The target was a bacterial mitomycin resistance protein: MNSSRVPGEDSDLTELVNVGRSVARYFERIGITRIAQLVDQEPVDLYEQMSAAFGERLDPCLLDTVMSAVDQAEGRPARPWWHYTPQRKRLPAWRNR

The starting binder was an antibody Fv: VH: QVQLQQSGPRLVRPSQTLSLTCAISGDSIGIPSRTWSWIRQSPSRGLEWLGRTFWDDDWNNKYAVSVESRITVNPDTSRNQFTLQLNSVTPEDTALYYCARKLGDDIFNKAFGYWGQGTLVTVSS VL: QSALTQPASVSGSPGQSITISCTGTSSDVGYFGTVHWYQQHPDKAPKVLLYEDDRRPSGVSSRFSGSKSGNTASLTISGLQAEDQADYHCQSDATASTAVFGGGTKLTVL

The site ran from a basic helix (Arg21, Arg25, Arg29), across a largely nonpolar patch (Val23, Tyr26, Cys61, Leu62) beside Asp59, to Trp81, Trp82, Arg88 and Lys89. VL faced the basic helix, while VH covered most of the rest. Binder residues are labelled VH or VL and numbered sequentially along each chain; unlabelled residues are the target's. All structures and binding effects here were computed, and none was measured.

## Design 1: VL 31 and 34

With VL Y31R/T34Y swapped in, predicted binding ended up much like that of the starting parent, which was retained. VL Tyr34 packed against Arg21 and Ser22, where threonine had made little contact. VL Arg31 traded hydrogen bonds to Arg25 and Glu28 for a salt bridge to Glu56, so gains and losses may have cancelled.

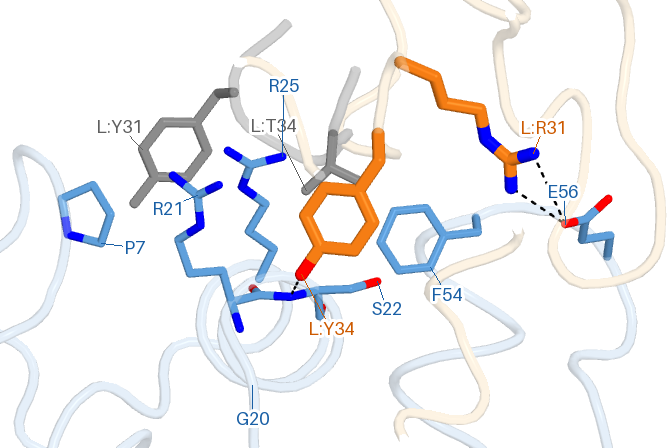
VL Y31R/T34Y near Arg21, Ser22, Arg25 and Glu56, with old side chains gray, new ones orange and target residues blue. Throughout, dashed lines are the polar contacts of just the one model drawn; the text counts only contacts that most of the models share.

## Design 2: VL 34

The model said VL T34F strengthened the interface, and it became the parent. The ring lay against Arg21, Ser22 and Arg25, probably covering nonpolar parts of the arginines that threonine could not. Arg21 lost a salt bridge to VL Asp53 and gained one to VL Glu52.

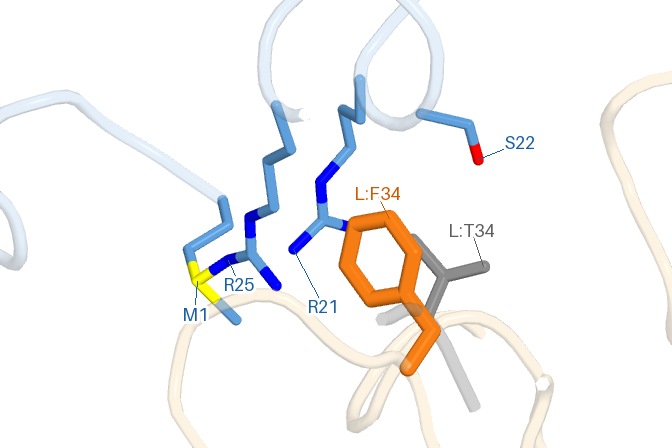
VL T34F beside Arg21, Ser22 and Arg25.

## Design 3: VH 33 and VL 32

VH S33F/VL F32Q likely made a far poorer binder than the parent. VL Phe32 had rested on Glu28 and Arg29, while VH Ser33 had only grazed Trp81. The mutant could not be placed reliably, leaving no new contacts to interpret.

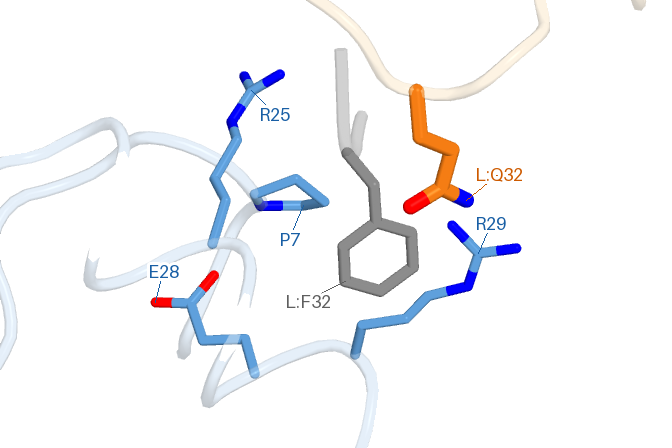
VL F32Q near Arg25, Glu28 and Arg29.

## Design 4: VL 34

Relative to the parent, VL F34A gave a poorer predicted binder. Alanine scarcely reached Ser22 and Arg25, and the salt bridge from VL Glu52 to Arg21 disappeared, suggesting that this position needed bulk.

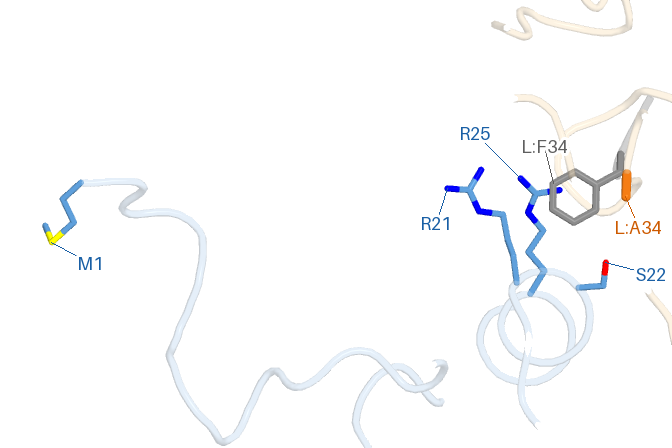
VL F34A beside Arg21, Ser22 and Arg25.

## Design 5: VH 56 and VL 32

Swapping in VH D56W/VL F32D left the binder far weaker in the model, with no dependable bound structure. Tryptophan could not replace the salt bridge from VH Asp56 to Arg88, and VL Asp32 put an acid where a ring had met Glu28. Either could have been responsible.

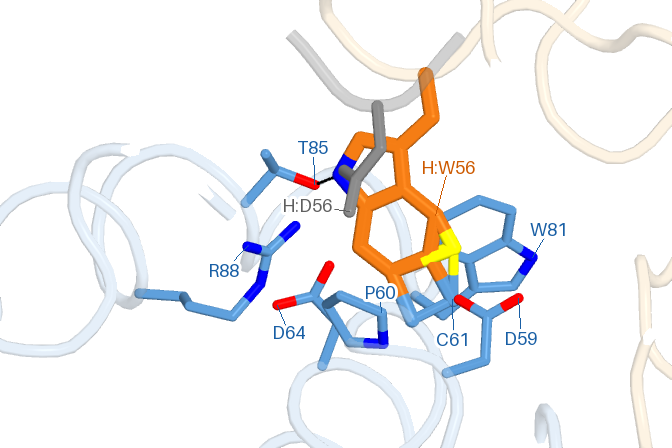
VH D56W near Cys61, Asp64, Trp81 and Arg88.

## Design 6: VH 57 and VL 34

According to the model, VH D57G/VL F34L left the interface about as strong, and the parent stayed. VL Leu34 still packed against Arg21 and Ser22, though not Arg25, hinting that aromaticity was optional. VH Gly57 gave up the aspartate's contact with Lys89.

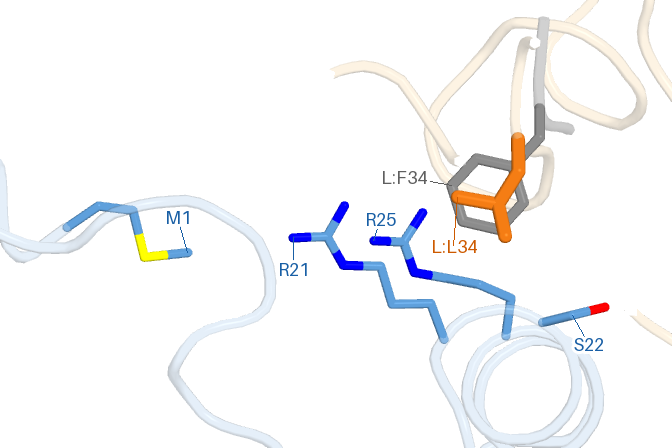
VL F34L beside Arg21, Ser22 and Arg25.

## Design 7: VL 34 and 55

With VL F34W/R55W, the binder was likely poorer than the parent. VL Trp34 preserved the packing and hydrogen-bonded to Ser22, while VL Trp55 removed a positive charge beside Arg21. However, VL Asp53 lost its salt bridge to Arg25 and packing on Glu28 receded, perhaps because the large rings displaced their neighbours.

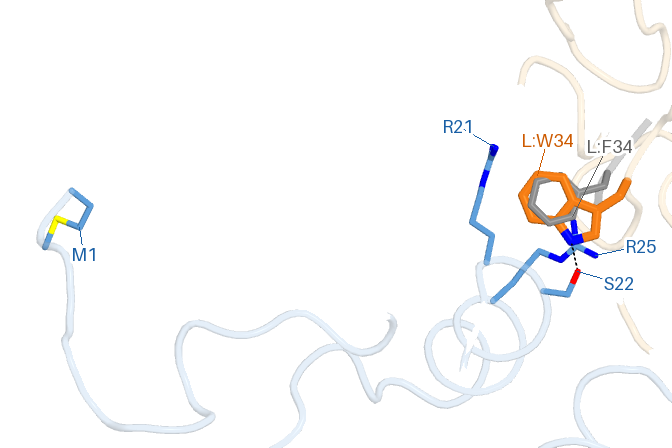
VL F34W beside Arg21, Ser22 and Arg25.

## Design 8: VH 54 and VL 31

Compared with the parent, VH F54H/VL Y31R made a better predicted binder and was carried forward. VH His54 kept the contact with Cys61 and added a hydrogen bond to Asp59. VL Arg31 replaced tyrosine's hydrogen bond to Glu28 with a salt bridge. Both suited their acidic partners, but neither was tested alone.

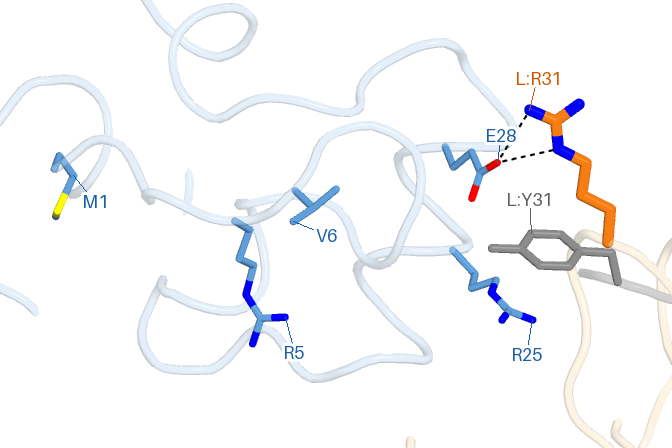
VL Y31R near Val6, Arg25 and Glu28.

## Design 9: VH 32 and 58

Once VH P32L/D58G went in, predicted binding ended up far weaker. Leucine touched Trp81 and Trp82 as proline had, and VH Asp58 had hardly reached Lys89. Nearby, VH His54 and VH Asp56 lost packing, so removing a proline and adding a glycine may have loosened the loops.

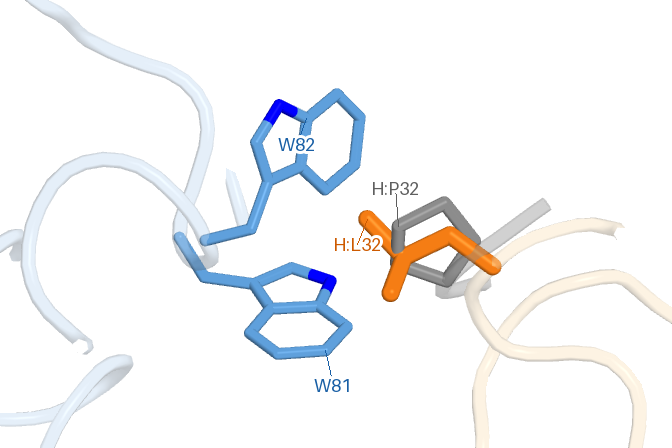
VH P32L beside Trp81 and Trp82.

## Design 10: VH 107

The model indicated that VH I107H weakened the interface. Histidine kept isoleucine's contact with Trp81 and added Cys61, while VH Asp56 came off Trp81. A polar ring may have suited this nonpolar surface less well.

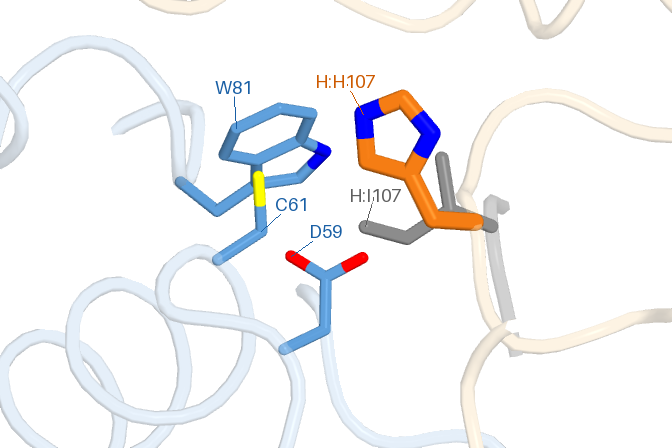
VH I107H near Asp59, Cys61 and Trp81.

## Design 11: VH 35 and 57

VH T35V/D57G likely yielded a better binder, and it replaced the parent. The salt bridge to Lys89 passed from VH Asp57 to VH Asp56. VH 35 had no stable target contact before or after, so any contribution from valine was presumably indirect.

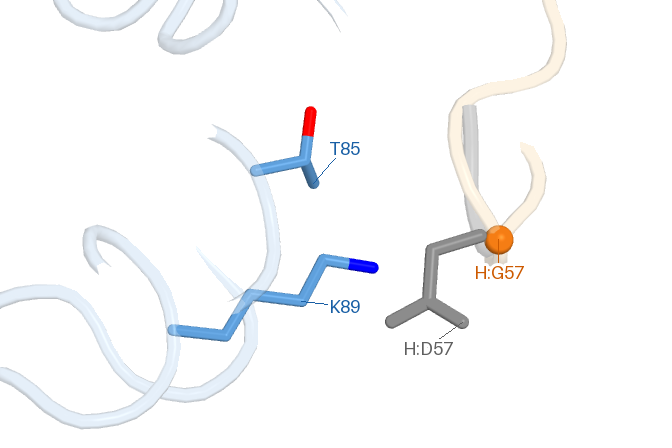
VH D57G near Thr85 and Lys89.

## Design 12: VH 60 and VL 34

Against the parent, VH N60F/VL F34Q made a poorer binder in the model. VH Phe60 gained packing on Asp59 and Pro60. VL Gln34 hydrogen-bonded to Ser22 but no longer covered Arg21 or Arg25, plausibly the larger effect.

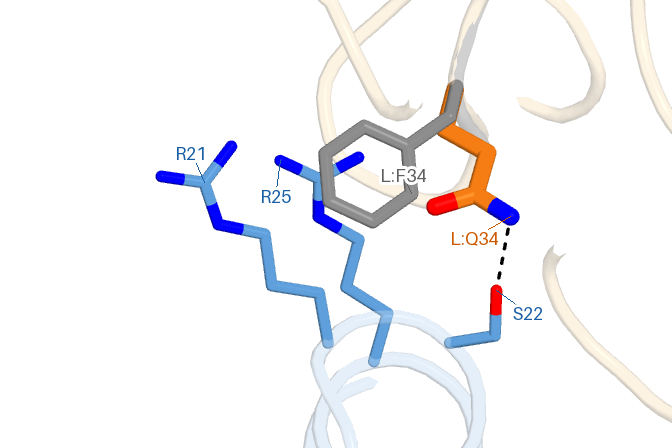
VL F34Q beside Arg21, Ser22 and Arg25.

## Design 13: VH 56 and VL 33

Swapping in VH D56K/VL G33Q produced a far weaker predicted binder. The charge reversal removed salt bridges to Arg88 and Lys89, and VL Gln33 lost glycine's backbone hydrogen bond to Arg25. Removing the like-charge pairing with Asp64 apparently did not compensate.

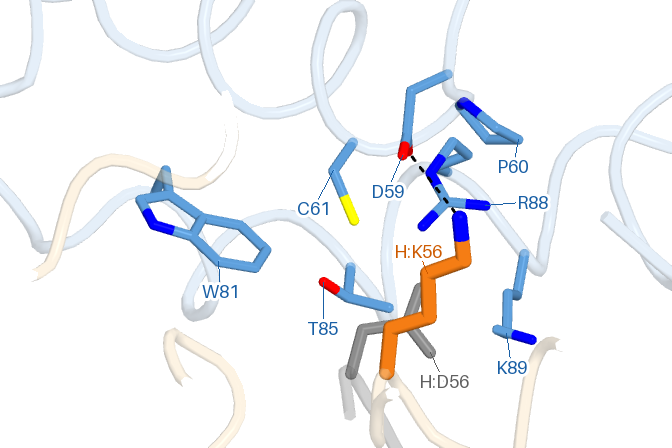
VH D56K near Cys61, Arg88 and Lys89.

## Design 14: VH 102 and VL 99

The model said VH K102L/VL A99V strengthened the interface, and both mutations were kept. Neither position steadily touched the target, before or after. Elsewhere, VH Ile107 regained Trp81, and Arg21 gained a backbone hydrogen bond with VL Glu52 and a salt bridge with VL Asp54. Better support for the loops was one possible explanation.

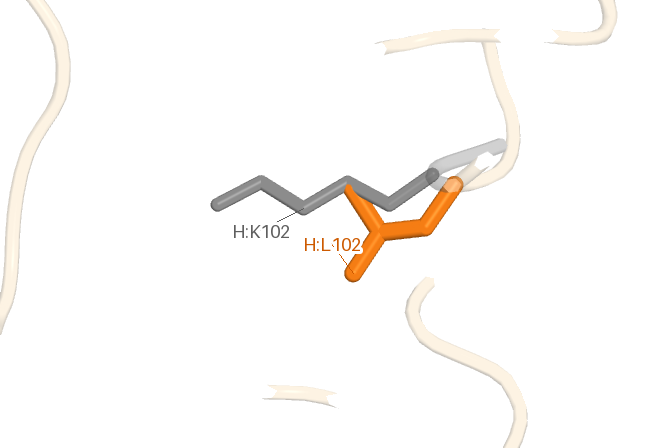
VH K102L, with no target residue close enough to draw.

## Design 15: VH 57 and VL 32

With VH G57P/VL F32R, the binder was likely far poorer than the parent. VL Arg32 met the target's Phe54 instead of Glu28 and Arg29. VH Pro57 reached Thr85, but VH Asp56 lost packing and VH His54 its bond to Asp59, possibly because proline reshaped the loop.

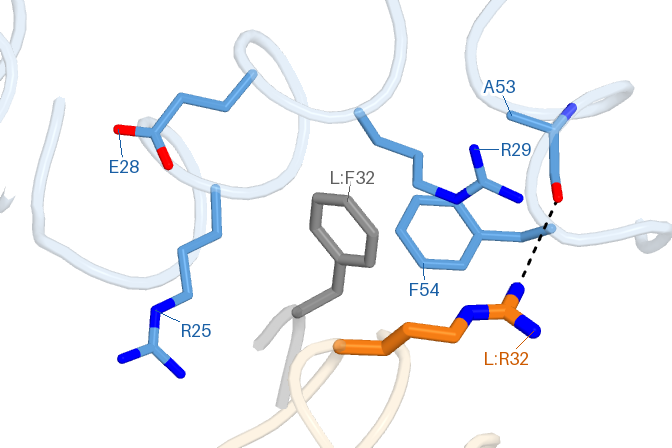
VL F32R near the target's Glu28, Arg29 and Phe54.

## Design 16: VH 32 and 108

Relative to the parent, VH P32N/F108S lowered predicted binding. VH Asn32 retained both tryptophan contacts. VH Ser108 kept Tyr26 but lost Val23, Leu62 and the backbone bond to Ser22, probably leaving the nonpolar patch underfilled.

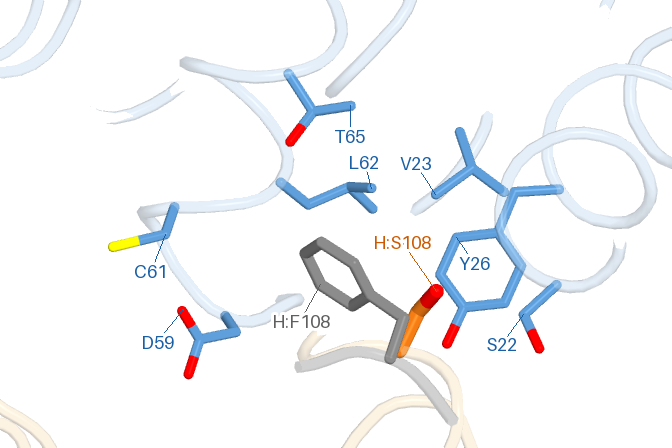
VH F108S near Ser22, Val23, Tyr26 and Leu62.

## Design 17: VH 58 and VL 96

After VH D58S/VL A96D, the binder ended up weaker in the model. VH Ser58 reduced a salt bridge with Lys89 to a hydrogen bond. VL Asp96 lost alanine's packing on the target's Tyr26 and Phe54, and although it bonded to the backbone of Asp59, it brought two acids together.

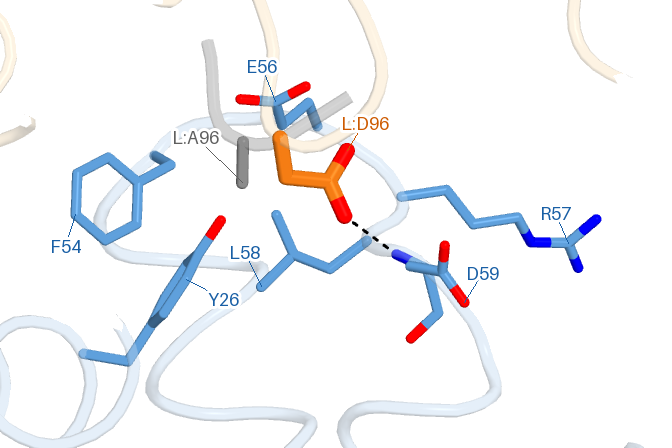
VL A96D near the target's Tyr26, Phe54, Leu58 and Asp59.

## Design 18: VL 34

In the model, VL F34G weakened the interface. Glycine lost the ring's packing on Arg21 and Ser22 and only brushed Arg25, echoing the alanine result. VH His54 also lost its contacts with Asp59 and Cys61.

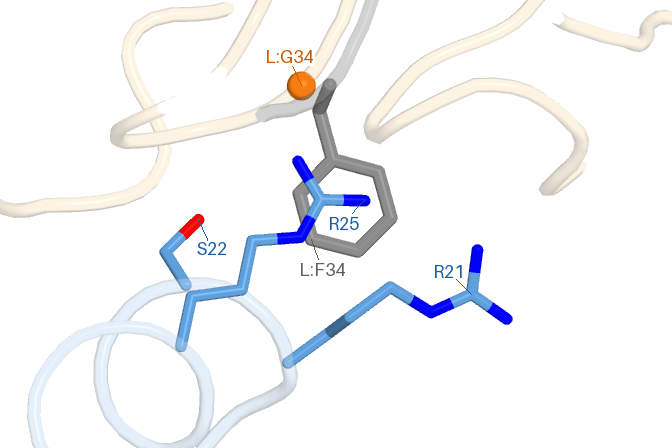
VL F34G beside Arg21, Ser22 and Arg25.

## The final design and the target's preferences

Design 14 was best overall, with far better predicted binding than the start and a confidently modelled interface. It carried VH T35V/F54H/D57G/K102L and VL Y31R/T34F/A99V.

Its sequence was: VH: QVQLQQSGPRLVRPSQTLSLTCAISGDSIGIPSRVWSWIRQSPSRGLEWLGRTHWDGDWNNKYAVSVESRITVNPDTSRNQFTLQLNSVTPEDTALYYCARLLGDDIFNKAFGYWGQGTLVTVSS VL: QSALTQPASVSGSPGQSITISCTGTSSDVGRFGFVHWYQQHPDKAPKVLLYEDDRRPSGVSSRFSGSKSGNTASLTISGLQAEDQADYHCQSDATASTVVFGGGTKLTVL

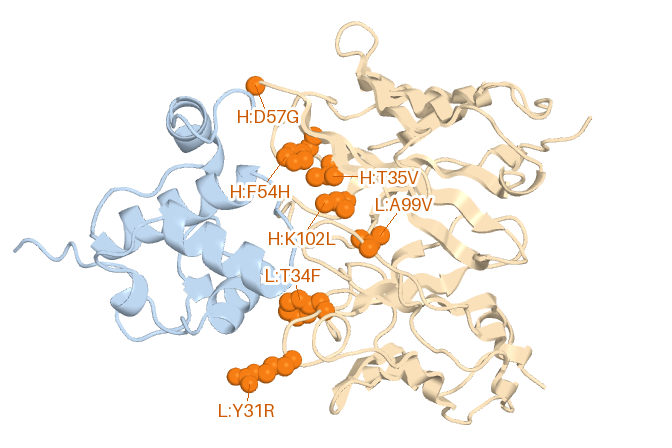
The final complex, with the target pale blue, the binder pale orange and side chains that differ from the start as orange spheres.

On the basic helix, the predictions favored a sizeable nonpolar side chain at VL 34, the preference best supported by single mutations. Phenylalanine covered Arg21, Ser22 and Arg25, and leucine appeared tolerable. Around it, the favored arrangement had arginine at VL 31 for Glu28, phenylalanine at VL 32, glycine at VL 33, and acids at VL 52 and VL 54 for Arg21.

Across the rest of the site, they favored nonpolar residues at VH 107, VH 108 and VL 96, with VH Arg52 and VH His54 engaging Asp59. VH Pro32 lay against the tryptophans, VH Asp56 paired with Arg88 and Lys89, and VH Asp58 with Lys89. Nonpolar residues away from the interface, at VH 35, VH 102 and VL 99, accompanied gains. Most of these preferences rested on paired mutations or on contacts alone.

The predictions argued against tiny residues at VL 34 and histidine at VH 107. With less certainty about the individual cause, they also disfavored polar replacements for VL Phe32 or VH Phe108, removal of VH Asp56 or VH Pro32, and an acid beside Asp59.